Reshaping a nanobody against a HicA family toxin

The binder covers a patch where a helical face, rich in acidic side chains, lies beside a stretch of beta strand. The target is a type II toxin-antitoxin system HicA family toxin from Rhodocyclales, and the binder is a nanobody that reaches it with three loops, CDR1 to CDR3.

Target sequence: MSNKAKQVARLRSLPADFTWDEATRLLKLCGFEQLKSKGGSGRKFRHGSGVKFFAHEPHPEPILKKYALEDLIEALQNAGEIE

Starting nanobody: QVQLQESGGGLVQAGGSLRLSCAASGNISSFRSVGWYRQAPGKERELVASIRSLGFTNYADSVKGRFTISRDNAKNTVYLQMNSLKPEDTAVYYCAAISRNDIGVDYYNASSMDYWGQGTQVTVSS

Here is the predicted structure of the unmutated complex.
Amino acid sequence: MSNKAKQVARLRSLPADFTWDEATRLLKLCGFEQLKSKGGSGRKFRHGSGVKFFAHEPHPEPILKKYALEDLIEALQNAGEIE
Amino acid sequence: QVQLQESGGGLVQAGGSLRLSCAASGNISSFRSVGWYRQAPGKERELVASIRSLGFTNYADSVKGRFTISRDNAKNTVYLQMNSLKPEDTAVYYCAAISRNDIGVDYYNASSMDYWGQGTQVTVSS
């Protein structure tokens, strides 16, 4: 099973300990590029398909909330990178 | 051109129930998010509930446990079941949708919606 496939399976389980680093690595593996951010915690990503993904980088704990994981799954699916 | 049409509003006694419907002229399953917003006199339009293309839902804290959003793709309609209604639920209720390829919490704000319905009045008397 590829590294991408392992990370997707982990994401789909909606784990309570999914980190910002895991999310950004998975986005890059799936062809998303991080766009320049302004001040604050907002982070934007764009895929060649035209799909855009926005999330706040979590602080102080680097753990993403469930709704952010759900948004990430939707973005990857809409980009055609996962089923 | 997509059009959204709300129905099901009216006058109801506190503790009662209403079911709002939002019928779309386009394919409802193609939207990233469809949601219900409400605006009371002198207040800003606020999110009540939303349903995303994968079926994930989000609710305002003030309606959790009382309201349920659902989608029927065959009927091209999104519903809001409103139970245990309170006078503070009195507002004009709007259906709204986003079809852009933008994903994220900030994109569910009222300012991010691509399409709006005309609204339906819900009045809850004490």

Positions are numbered sequentially along each chain, not by an antibody scheme. Every structure and outcome here is a computer prediction, not a laboratory measurement.

1. Q: Are R to S at position 52 and N to E at position 101, together, a downgrade from the starting design? A: Yes, a predicted downgrade. Binder R52 (CDR2) forms salt bridges with target E70 and D71, while binder N101 (CDR3) rests on target V51 and hydrogen-bonds, backbone to backbone, with target K52. The variant cannot be placed reliably, and this round cannot separate the two mutations.

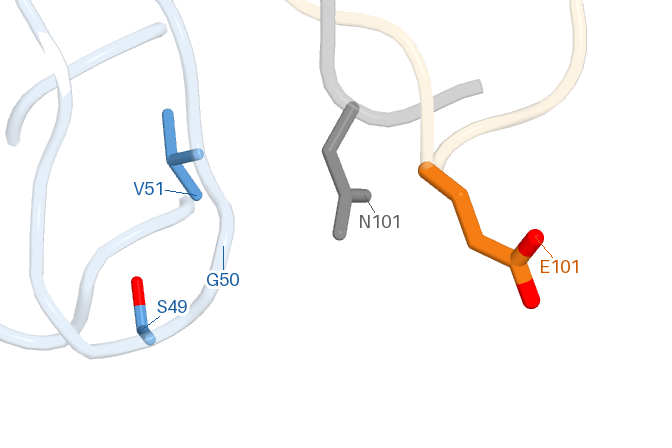
N to E at position 101 near target S49, G50 and V51, overlaid on the earlier pose, with the old side chain gray, the new one orange and the target blue. Each close-up shows one of several predicted models, with close polar atoms joined by dashes; the text counts only contacts that most of the models share.

2. Q: Does R to K at position 100, in CDR3, improve binding? A: No, predicted binding declines. Binder R100 has no consistent target contact, yet lysine leaves the pose uncertain. The contacts do not explain this.

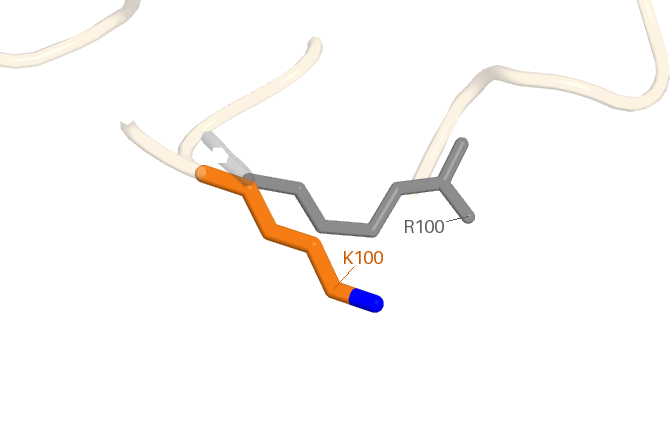
R to K at position 100, overlaid on the earlier pose, with no target residue near enough to draw.

3. Q: How does R to W at position 32, in CDR1, affect binding? A: Negligibly, most likely, by the prediction. Arginine lies against target N78, whereas tryptophan only grazes target D71 and E74. The pose shifts: binder R100 gains hydrogen bonds to N78, binder R52 loses its bridge to target E70, and binder L54 trades target I73 and E74 for E70. These changes seem to cancel, and the starting design stays.

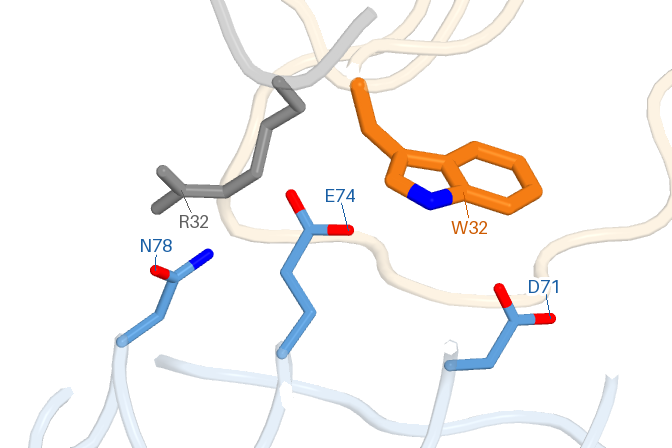
R to W at position 32, with target D71, E74 and N78.

4. Q: Does N to E at position 101, alone, make the nanobody bind better? A: No, it is predicted to bind worse. The contacts with target V51 and K52 give way to an unsettled pose. Glutamate has the same backbone atoms, so its length or negative charge may disturb the pairing with the strand.

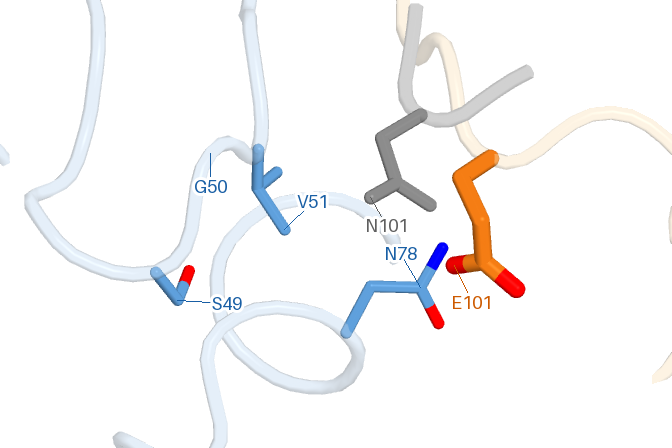
N to E at position 101, with target S49, G50, V51 and N78.

5. Q: Are F to I at position 56 and V to G at position 105 a downgrade? A: Yes, a computed downgrade. Binder F56 (CDR2) leans on target E70, and binder V105 (CDR3) skims target F54 and D71. No dependable pose remains. Losing the aromatic ring or loosening the loop with glycine could each be responsible.

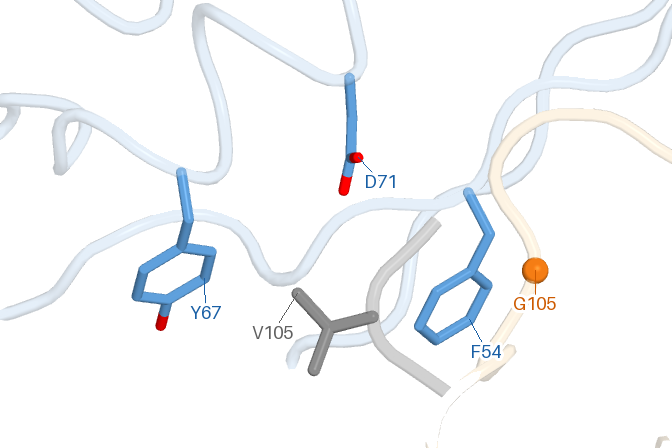
V to G at position 105 near target F54, Y67 and D71, overlaid on the earlier pose.

6. Q: Does R to N at position 52 improve on the best design so far? A: No, modelled binding declines. Arginine bridges target E70 and D71 and lies against E74. Short, neutral asparagine cannot form salt bridges, which may be why the placement becomes doubtful.

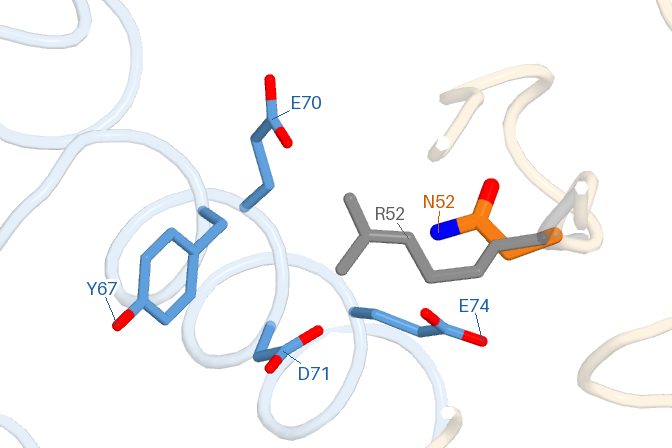
R to N at position 52 near target Y67, E70, D71 and E74, overlaid on the earlier pose.

7. Q: What is the impact of S to R at position 53, in CDR2? A: Most likely negative for predicted binding. Serine hydrogen-bonds to target E74, while arginine yields no clear pose. Its charge should suit glutamate, so bulk is the likelier problem.

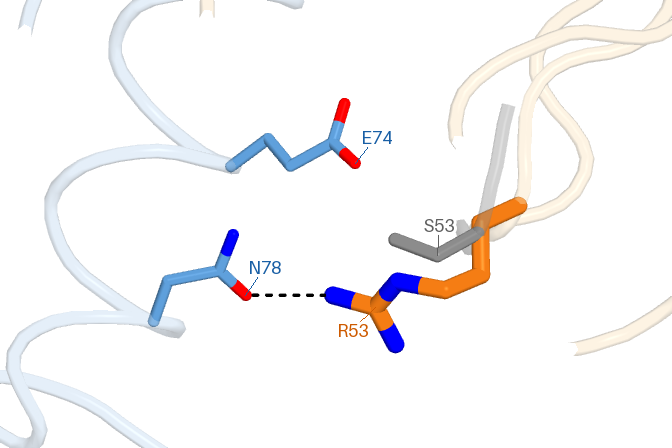
S to R at position 53, with target E74 and N78.

8. Q: Does N to Y at position 101 help binding? A: No, binding is expected to worsen. Asparagine sits against target V51 and K52, but with tyrosine the complex is poorly defined. Neutral tyrosine and charged glutamate both lose ground, suggesting that this spot prefers a compact side chain.

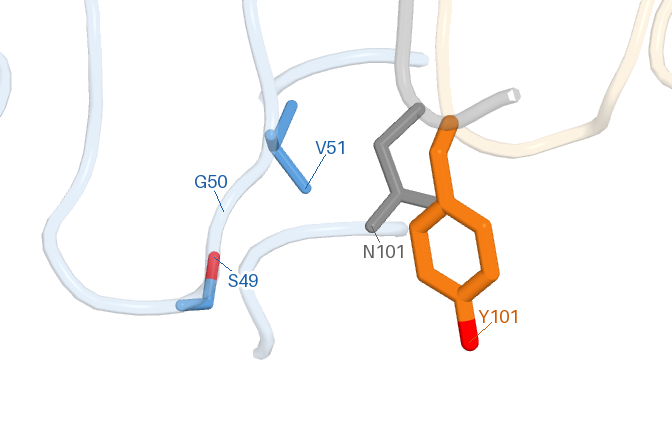
N to Y at position 101, with target S49, G50 and V51.

9. Q: Is L to F at position 54, in CDR2, a downgrade? A: Yes, a predicted downgrade. Leucine nestles against target I73, E74 and Q77, and phenylalanine finds no convincing fit. The broad, rigid ring may be the wrong shape for this part of the helix.

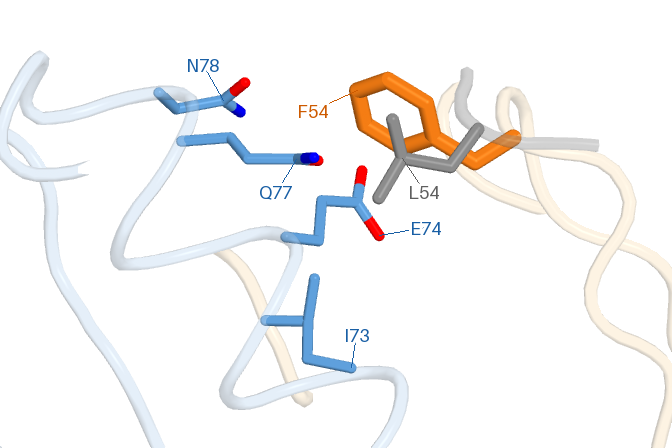
L to F at position 54, with target I73, E74, Q77 and N78.

10. Q: Does Y to H at position 108, in CDR3, improve binding? A: No, computed binding declines. Tyrosine hydrogen-bonds to target D71. Histidine is shorter and may not reach, and the pose becomes unreliable. The starting design remains the best design so far.

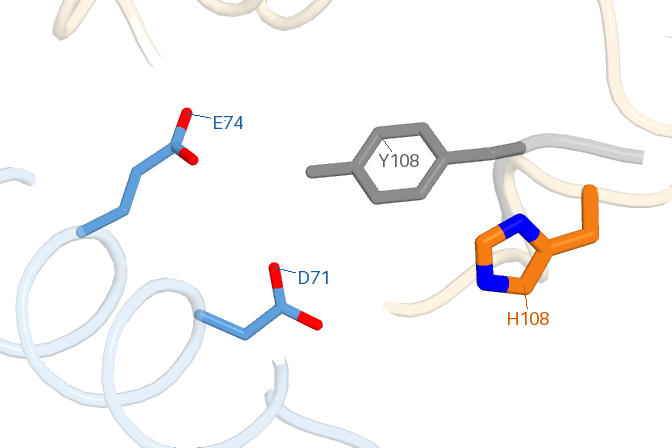
Y to H at position 108 near target D71 and E74, overlaid on the earlier pose.

11. Q: How do R to W at position 32 and D to N at position 102 together affect binding? A: Positively, most likely, by the prediction. Binder W32 again gives up target N78 to brush D71 and E74. In CDR3, binder D102 only skims target K52, whereas N102 settles against target F54. Binder R100 gains a backbone hydrogen bond to N78, while binder R52 loses its bridge to target E70 and binder L54 leaves target I73. Tryptophan alone changes little, so the gain probably needs asparagine, perhaps because it removes a negative charge near an acidic surface. Both mutations carry forward.

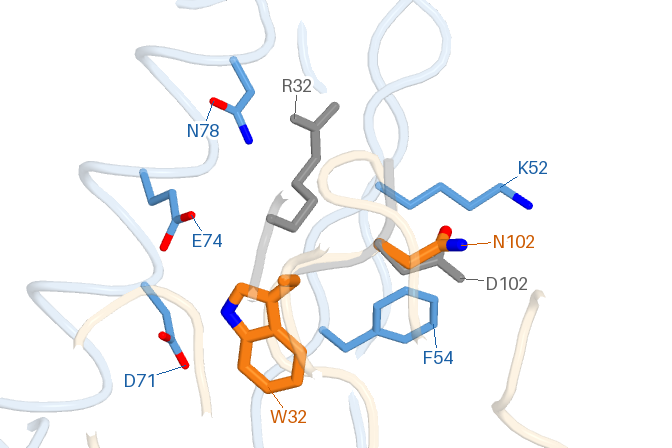
R to W at position 32 and D to N at position 102, with target K52, F54, D71, E74 and N78.

12. Q: Does R to S at position 52 make this design bind better? A: No, it is predicted to bind far worse. Arginine still forms a salt bridge with target D71. Serine lacks both the charge and the reach, a plausible reason why no firm pose emerges.

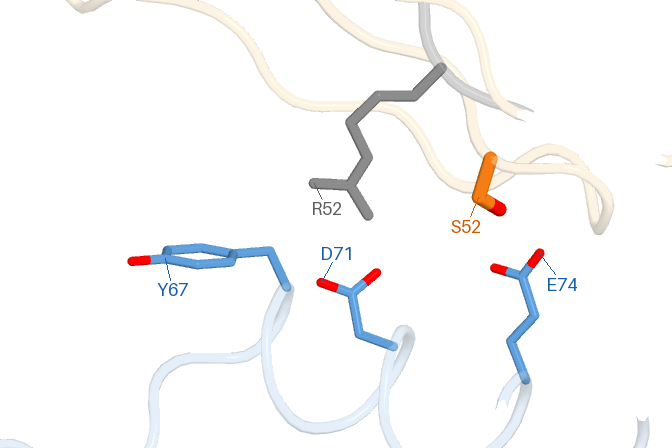
R to S at position 52, with target Y67, D71 and E74.

13. Q: Is V to K at position 105 a downgrade from the best design so far? A: No, a predicted upgrade. Valine now rests on target F54, and so does lysine, whose hydrocarbon stem can lie along a ring. Binder R100 gains a salt bridge with target E74, although binder I103 loses contact with target F53. The new bridge and the added positive charge may explain the gain. The mutation is kept.

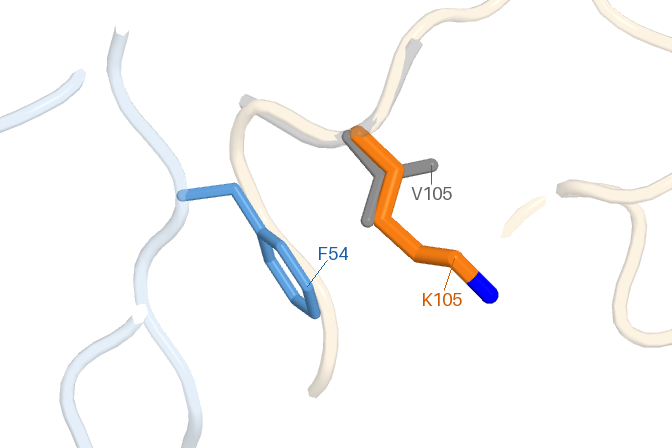
V to K at position 105, with target F54.

14. Q: With that lysine in place, does R to S at position 52 improve binding? A: No, modelled binding declines steeply. Binder R52 now makes only glancing contact with target Y67 and D71, yet serine leaves the pose unresolved. So little contact does not explain the drop, though arginine may support the loops or offset the target's acidity.

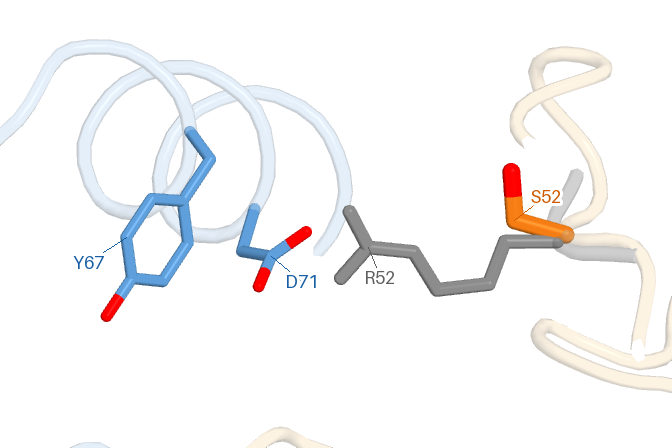
R to S at position 52 near target Y67 and D71, overlaid on the earlier pose.

15. Q: What is the impact of L to M at position 54 with I to Y at position 103? A: Most likely strongly negative for predicted binding. Binder L54 now just grazes target E70 and E74. Binder I103 (CDR3) makes backbone hydrogen bonds with target K52 and F54 and fits against D71, E74 and A75. The variant has no trustworthy pose. Tyrosine may crowd the space between strand and helix, but neither mutation is tested alone.

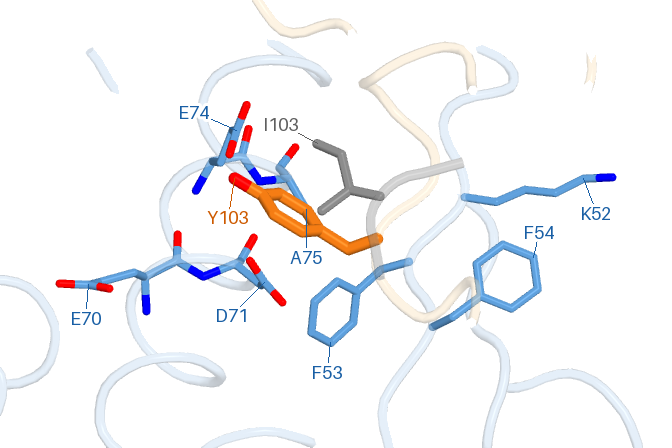
I to Y at position 103 near target K52, F53, F54, E70, D71, E74 and A75, overlaid on the earlier pose.

16. Q: Does R to K at position 100 make the current design bind better? A: Yes, predicted binding goes up. Lysine keeps arginine's salt bridge with target E74 and backbone hydrogen bond to target N78, and binder I103 regains target F53. The slimmer side chain may let the loop seat better. The same mutation loses in round 2, when this position has no steady partner, so its value appears to depend on its surroundings. It is kept.

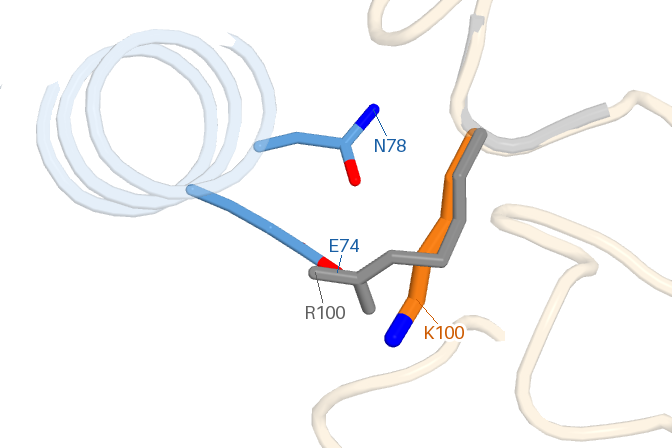
R to K at position 100, with target E74 and N78.

The best design overall carries R to W at position 32, R to K at position 100, D to N at position 102 and V to K at position 105. It is predicted to bind far better than the start, with moderate confidence in the interface.

Final nanobody: QVQLQESGGGLVQAGGSLRLSCAASGNISSFWSVGWYRQAPGKERELVASIRSLGFTNYADSVKGRFTISRDNAKNTVYLQMNSLKPEDTAVYYCAAISKNNIGKDYYNASSMDYWGQGTQVTVSS

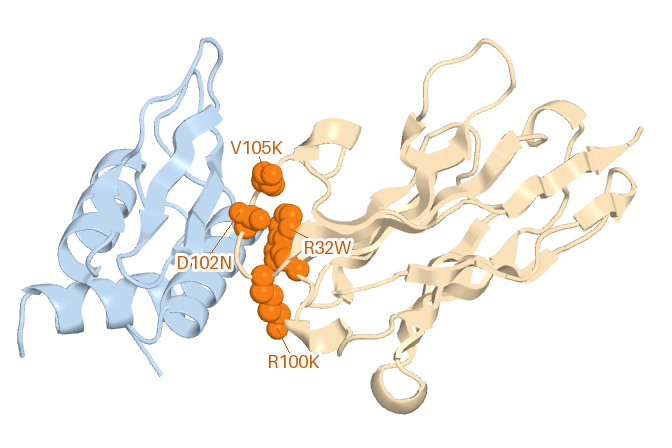
The final complex, with the target pale blue, the binder pale orange and the mutated side chains as orange spheres.

What does this target want from a binder? Along its strand, the predictions favor backbone pairing from binder N101 and I103, with the isoleucine filling the space by target F53 and A75. Neutral N102 and long, positive K105 on the binder cover target F54.

On the acidic helix, they favor hydrogen-bond donors and positive charge. Binder K100 and the small S53 engage target E74, binder W32 now hydrogen-bonds to and rests on target D71, and binder L54 and F56 lie against target E70. Binder R52 and Y108 seem worth keeping, although neither is a firm contact in the final model.

The predictions disfavor short, neutral residues at binder position 52, larger side chains at 53 and 101, phenylalanine at 54 and histidine at 108. Lysine at 100 is favored only alongside the other three mutations.